User: How can a small helical binder grip a site that mixes aromatic and aliphatic side chains with acidic groups and exposed backbone? The target is a secreted bacterial protein.

Target sequence: MNLRRLSGLAALIAAGGLAATSAQAAEACVDDNLPGRLADAPVRLCIEAGQPVRYRLWLAGEVRISGDESAARQGLAGDWYGHPLGLRCSGADNVRHCDLTVDGEAAWSAELALPR

Starting minibinder sequence: SDEERRAEMRAIEEELKREFGPEETSRAMSEIYALQLEPPPPTPEELRRRKEEVAERRRRRRAQ

Computed backbone of the complex, before any changes:
């Protein structure tokens, strides 16, 4: 009785290393703080490359505004627990300038290069 | 002072992190920051618009 033939079982569980290839759009971000009249609240703006370019803005770690480039040129609107927000972004070439308003008043601005 | 406010906000955040996950902590912190602001006063245009909306609703109810 020759029952022991070792071969070929270890090669079967070649799990996909493909799971490591999650694609993510390129993104450029800036972190800052709002002025003291707005409680120095942390602000983050990210620009995601793509068609279309997309913007996201966080206040104190919570996303409050998001939209694409055409909407941001016209002015994105948001709400921050009863305080109206506005984010307007424009620019040429690979540079974008964004202005944030809170309660209809200028609150913060940033200039970023689009990610590659 | 600004320093005292920042220290208080950090302490609050650390307490929340011990109990909640990062997303829930961020939402709570964002609301806490916003609560420190006064509500915006209505502009004259907004006030006029609100008056017109109220009057229109009252006219509609009377017509029914």
């Amino acid at each position: 009785m020759n029952l022991r033939r070792l071969s070929g079982l270890a090669a079967l569980i070649a799990a996909g290393g493909l799971a490591a290839t999650s694609a993510q759009a390129a993104e450029a971000c800036v972190d800052d703080n709002l002025p003291g009249r707005l409680a120095d609240a942390p602000v983050r703006l990210c620009i995601e490359a793509g068609q279309p370019v997309r913007y996201r803005l966080w206040l104190a770690g919570e996303v409050r505004i998001s939209g694409d480039e055409s909407a941001a040129r016209q002015g994105l609107a948001g709400d921050w627990y009863g305080h109206p927000l506005g984010l307007r972004c424009s620019g040429a070439d690979n540079v974008r300038h964004c202005d944030l308003t809170v309660d209809g008043e200028a609150a913060w601005s940033a200039e970023l290069a689009l990610p590659r | 002072s600004d320093e005292e406010r920042r220290a208080e906000m950090r302490a609050i955040e650390e307490e929340l992190k011990r109990e909640f996950g990062p997303e829930e902590t961020s939402r709570a912190m964002s609301e806490i920051y916003a609560l420190q602001l006064e509500p915006p006063p209505p502009t004259p245009e907004e006030l006029r618009r609100r008056k017109e909306e109220v009057a229109e609703r009252r006219r509609r109810r009377r017509a029914q």

Expert: It has to cover the nonpolar surface while giving the polar groups partners. The binder's second helix lies against target Leu38, Trp80 and Tyr81, while arginines on its first helix pair with target Asp40. All structures and binding outcomes here are computed predictions, not measurements.

User: Consider arginine in place of binder Ala7. Does it raise, lower, or preserve predicted binding?

Expert: It raises predicted binding, and this candidate becomes the current lead. Neither residue at this first-helix position makes steady contact with the target, so the contacts don't explain the gain.

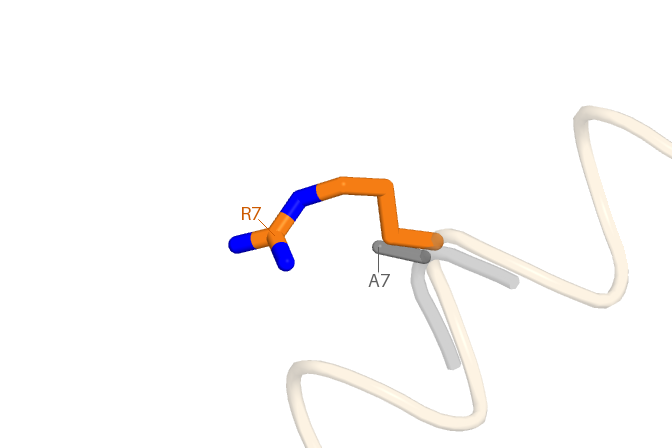
Arginine in place of binder Ala7, with the old side chain gray and the new one orange; target residues, blue in close-ups, are too distant to appear. The close-ups each come from a single predicted structure, whose polar contacts are dashed; a bond that most other predictions lack is treated as absent in the text.

User: Any binding penalty from phenylalanine in place of binder Tyr33?

Expert: Yes, a large predicted penalty. The tyrosine, on the second helix, nestles among target Ala39, Ala41, Pro42, Ala60 and Trp80. With phenylalanine, the binder cannot be placed reliably. Only the hydroxyl is removed, which suggests that it matters, although no hydrogen bond to the target is evident for it.

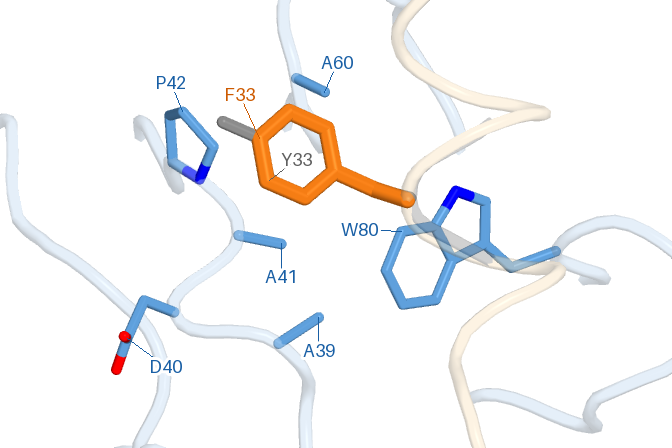
Phenylalanine in place of binder Tyr33, with target Ala39, Ala41, Pro42, Ala60 and Trp80.

User: Does leucine in place of binder Ala34 weaken the interaction?

Expert: Yes, it greatly weakens the modelled interaction. The alanine's methyl group rests against target Trp80 and Tyr81, and leucine yields no trustworthy complex. There is probably too little room beside those rings for a larger side chain.

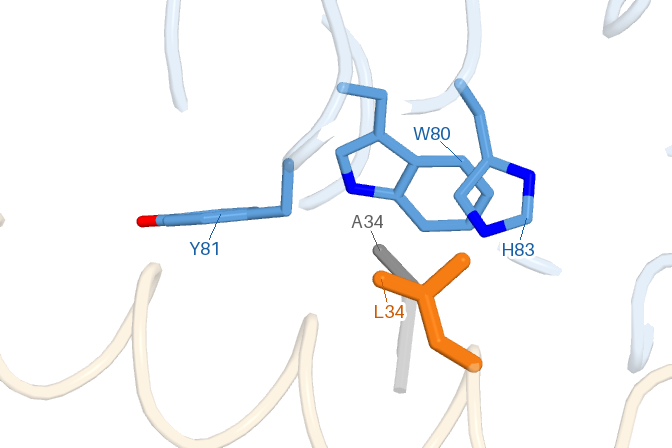
Leucine in place of binder Ala34, with target Trp80, Tyr81 and His83.

User: Tighter or looser binding with lysine in place of binder Arg27?

Expert: Looser, as predicted. Both residues lie against target Glu62 from the second helix and make a backbone hydrogen bond to target Tyr81. With charge and contacts preserved, the cause is unclear, though arginine's broad guanidinium group may suit this spot better.

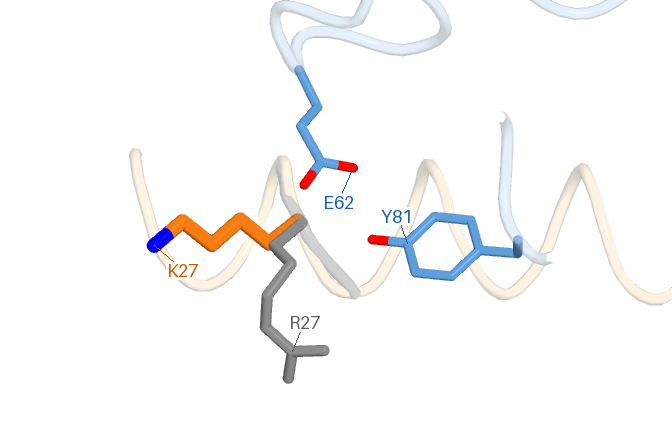
Lysine in place of binder Arg27, with target Glu62 and Tyr81.

User: Consider arginine in place of binder Ala11. Does predicted binding rise, fall, or hold?

Expert: It is predicted to hold about level, so the mutation is not kept. Neither side chain engages the target steadily from this first-helix position. Extra positive charge on that helix apparently does not help everywhere.

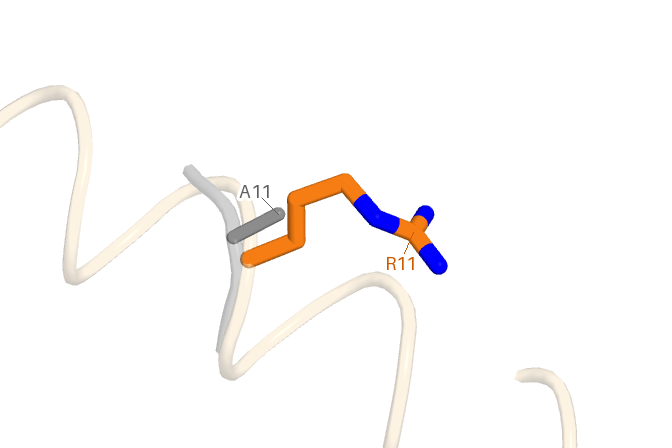
Arginine in place of binder Ala11, with no target residue near enough to draw.

User: Any binding penalty from tryptophan in place of binder Pro39?

Expert: None; it's a large predicted bonus. This candidate becomes the current lead, carrying Arg7 and Trp39. The proline, in the loop after the second helix, only grazes target His83, and the tryptophan has no lasting target contact.

Elsewhere, binder Ser26 goes from resting against target Gly61 to forming a backbone-to-backbone hydrogen bond with it. Binder Asp2 is no longer near the like charge of target Asp40, and binder Arg27 loses its backbone bond to target Tyr81. The benefit may therefore be indirect, through a change in how the binder sits.

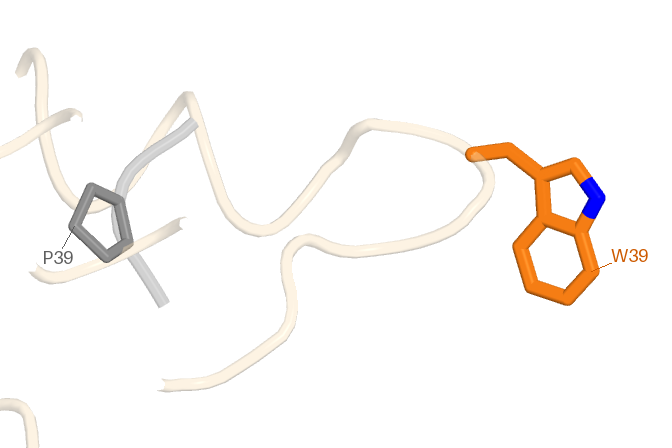
Tryptophan in place of binder Pro39, with the old binder laid onto the new pose and no target residue near enough to draw.

User: Does valine in place of binder Gln36 weaken the interaction?

Expert: Yes, the predicted interaction is much weaker. Glutamine, late in the second helix, lies against target Ala39, whereas valine meets target Leu38. New packing appears elsewhere, but binder Ser26 loses its hydrogen bonding to target Gly61. The short, branched side chain may shift the helix.

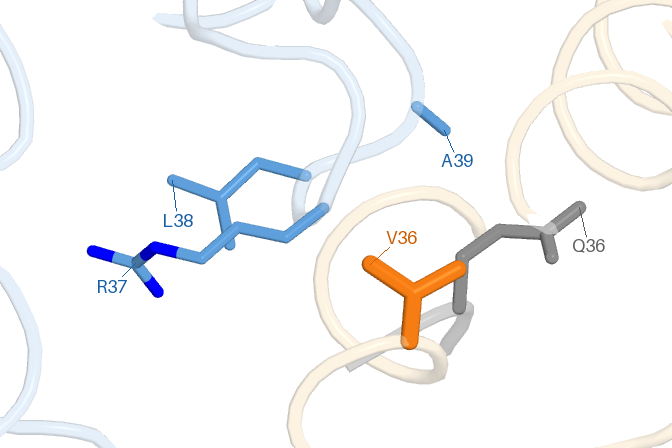
Valine in place of binder Gln36, with target Arg37, Leu38 and Ala39.

User: Tighter or looser binding with histidine in place of binder Arg5?

Expert: Much looser in the prediction. This first-helix arginine forms a salt bridge with target Asp40, presses against target Ala39 and hydrogen-bonds to that alanine's backbone. Histidine keeps only the hydrogen bond. Binder Arg6 also loses its bridge to Asp40, and binder Ser26 its bonds to target Gly61. Histidine is probably too short and too weakly charged to serve the acidic loop.

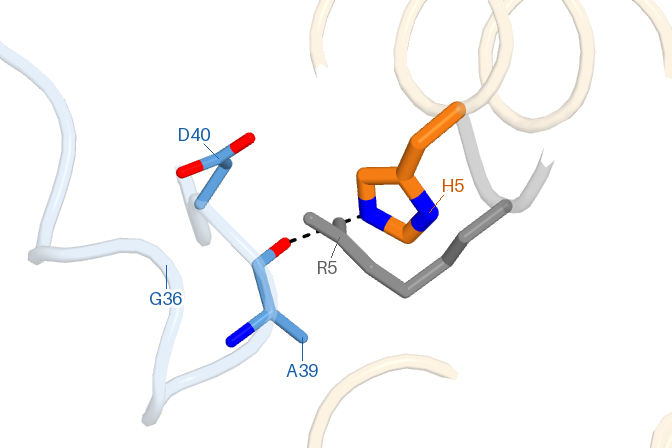
Histidine in place of binder Arg5, with target Gly36, Ala39 and Asp40.

User: Consider aspartate in place of binder Glu31. Does it raise, lower, or preserve predicted binding?

Expert: It sharply lowers predicted binding. Glutamate reaches from the second helix to lie against target Tyr81, while aspartate leaves the binder's placement uncertain. Their charge is the same, so glutamate's greater length or stronger helix preference may be what counts.

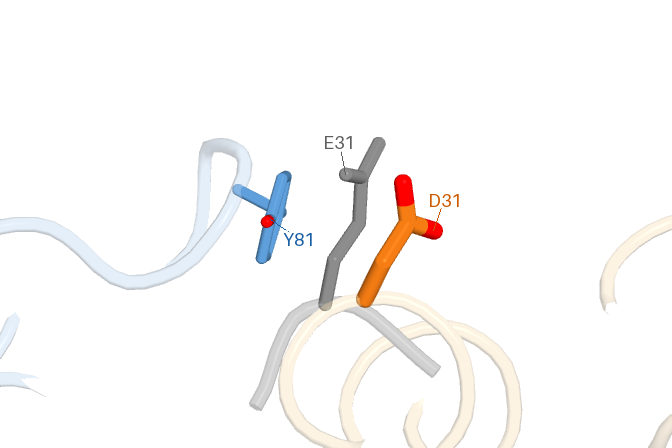
Aspartate in place of binder Glu31, with target Tyr81.

User: Any binding penalty from arginine in place of binder Leu37?

Expert: Yes, a heavy one is predicted. Leucine, near the end of the second helix, fits against target Leu38, Trp80 and His83. With arginine, no dependable arrangement emerges. This largely nonpolar patch probably accommodates a long, charged side chain poorly.

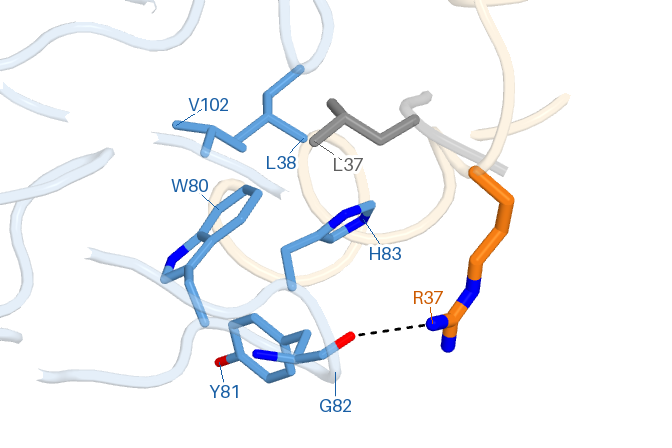
Arginine in place of binder Leu37, with target Leu38, Trp80, His83 and Val102.

User: Does arginine in place of binder Glu31 weaken the interaction?

Expert: Yes, the computed interaction weakens greatly. Arginine still touches target Tyr81, but binder Ser26 loses its backbone-to-backbone bond with target Gly61, and binder Asp2 again approaches target Asp40. Together with the aspartate result, this suggests that both length and charge matter here.

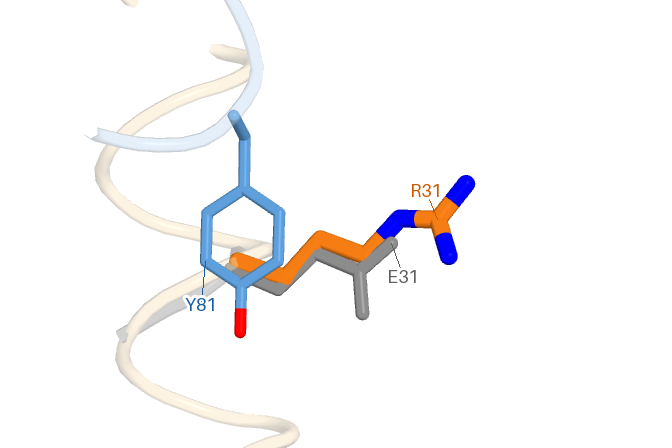
Arginine in place of binder Glu31, with target Tyr81.

User: Tighter or looser binding with leucine in place of binder Ala34, now that the current lead carries Trp39?

Expert: Far looser, by prediction. Leucine keeps alanine's contacts with target Trp80 and Tyr81 and adds target His83. However, binder Ser30 trades its hydrogen bonds to target Leu59 and Glu62 for one to target Arg64, and binder Ser26 loses its backbone pairing with target Gly61. The bulk seems to push the helix away from its polar partners.

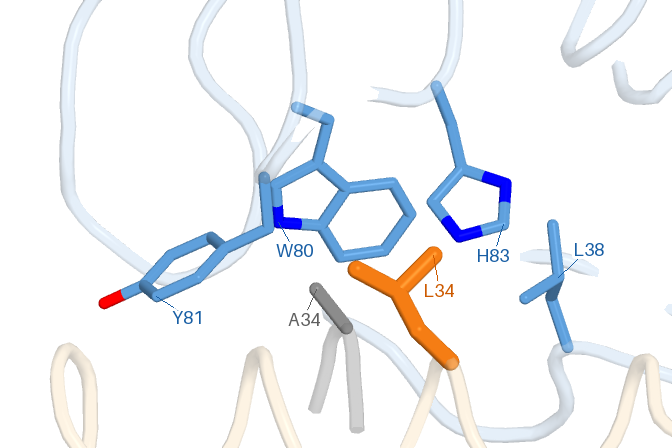
Leucine in place of binder Ala34, with target Leu38, Trp80, Tyr81 and His83.

User: Consider phenylalanine in place of binder Arg5. Does predicted binding rise, fall, or hold?

Expert: Predicted binding falls steeply. The ring still rests on target Ala39, but cannot hydrogen-bond to its backbone or form the salt bridge with target Asp40. Binder Ser26 also loses its bonds to target Gly61. As with histidine, the likely deficit is a long, positively charged side chain.

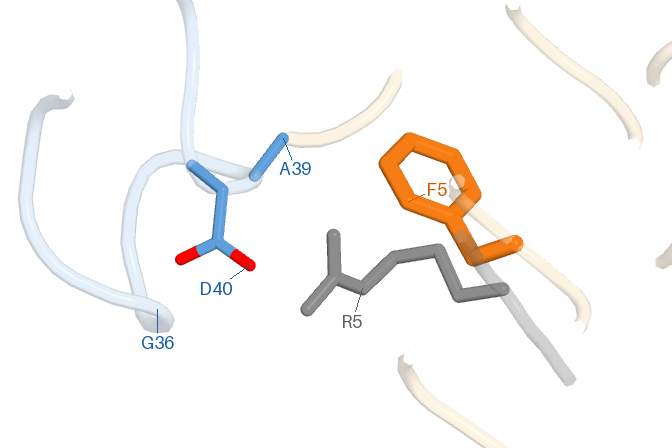
Phenylalanine in place of binder Arg5, with target Gly36, Ala39 and Asp40.

User: Any binding penalty from isoleucine in place of binder Leu37?

Expert: Yes, a large computed penalty. Isoleucine meets target Leu38, Trp80 and His83, as leucine does. Yet binder Ser26 loses its bonds to target Gly61, and binder Ser30 its backbone bond to target Trp80. Branching nearer the backbone may reseat the helix, so shape appears to matter as well as hydrophobicity.

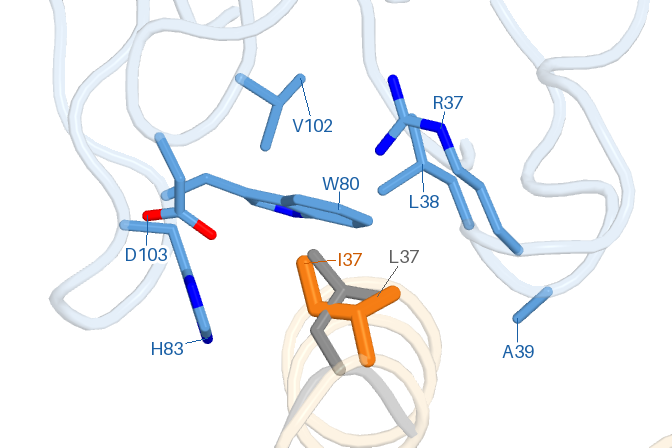
Isoleucine in place of binder Leu37, with target Leu38, Trp80, His83 and Val102.

User: Does isoleucine in place of binder Tyr33 weaken the interaction?

Expert: Yes, it is expected to weaken it severely. Isoleucine retains target Ala41 and Trp80 and picks up Asp40, but gives up Ala39 and Pro42. Despite new contacts elsewhere, binder Ser26 and Ser30 lose their bonds to the backbone of target Gly61 and Leu59, respectively. A compact aliphatic group apparently cannot replace the hydroxyl-bearing ring.

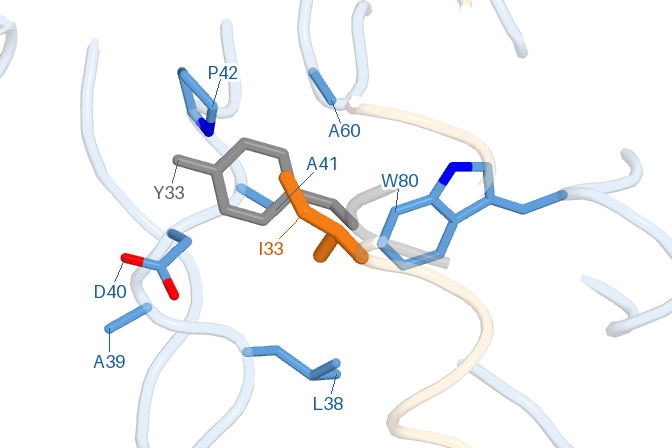
Isoleucine in place of binder Tyr33, with target Ala39, Asp40, Ala41, Pro42 and Trp80.

User: Tighter or looser binding with lysine in place of binder Tyr33?

Expert: Much looser, as modelled. Tyrosine covers target Ala39, Ala41, Pro42 and Trp80 in the current lead, whereas the lysine candidate has no convincing bound structure. A flexible, charged chain is probably a poor match for that nonpolar surface.

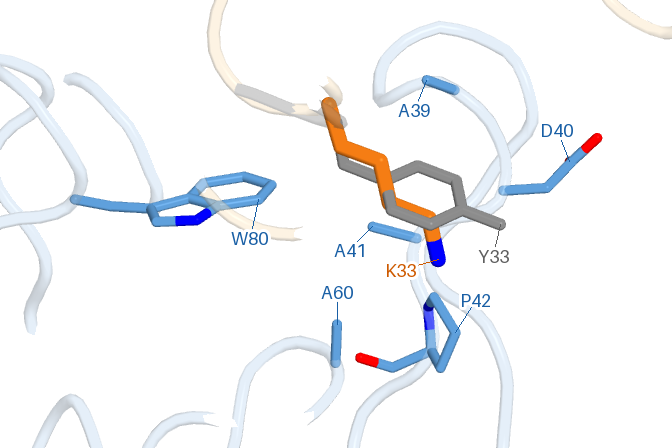
Lysine in place of binder Tyr33, laid onto the earlier design's pose, with target Ala39, Ala41, Pro42 and Trp80.

User: Consider tyrosine in place of binder Arg27. Does it raise, lower, or preserve predicted binding?

Expert: It lowers predicted binding greatly. Tyrosine lies against target Glu62 as arginine does, but binder Ser26 next door loses its bonds to target Gly61. Lysine's smaller penalty suggests that positive charge helps beside that glutamate, with arginine's shape adding something further.

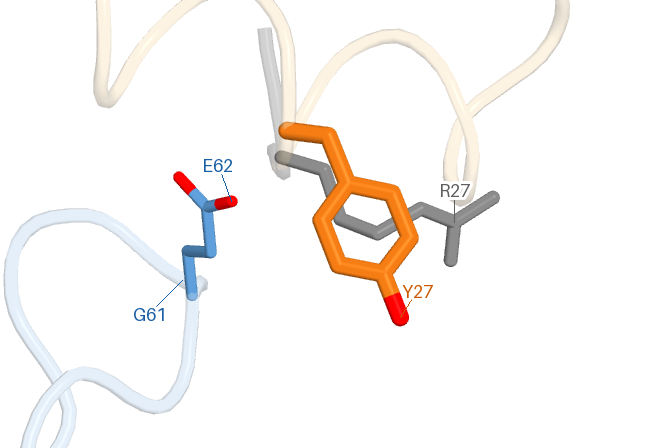
Tyrosine in place of binder Arg27, with target Gly61 and Glu62.

User: Which design comes out best overall?

Expert: The one with arginine in place of Ala7 and tryptophan in place of Pro39. Its predicted binding is far better than the starting design's, and its interface is modelled with confidence.

Final sequence: SDEERRREMRAIEEELKREFGPEETSRAMSEIYALQLEWPPPTPEELRRRKEEVAERRRRRRAQ

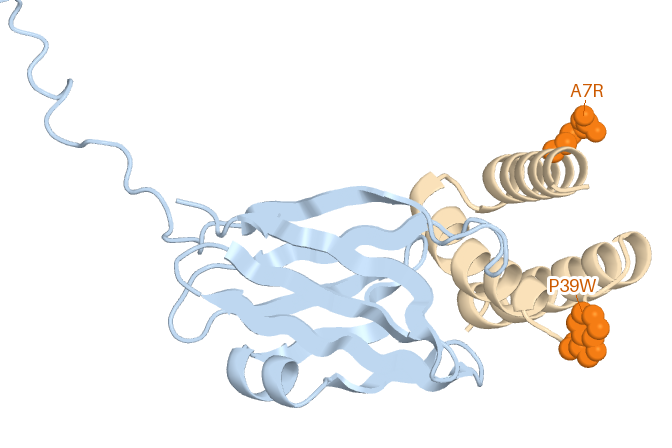
The whole final complex, with the target pale blue, the binder pale orange, and binder Arg7 and Trp39 as orange spheres.

User: What does this target want from a binder?

Expert: The predictions favor a closely fitted helix across target Trp80 and its neighbors. On the binder, that means tyrosine at 33, a small alanine at 34 and leucine at 37, flanked by Glu31 against target Tyr81 and Gln36 against target Ala39.

They also favor binder Arg5 at target Asp40 and binder Arg27 beside target Glu62. Binder Arg6 and Arg58 form salt bridges with those acids, respectively. Binder Ser26 hydrogen-bonds to target Gly61, and binder Ser30 to target Leu59, Glu62 and Trp80, though no mutation tests these serines, Arg6 or Arg58 directly. Binder Arg7 and Trp39 are favored without steady target contact.

The predictions argue against adding bulk at binder position 34, putting positive charge at 31, 33 or 37, removing it at 5 or 27, or disturbing the backbone pairing with target Gly61. Even conservative mutations at 27, 31, 33 and 37 carry a predicted cost.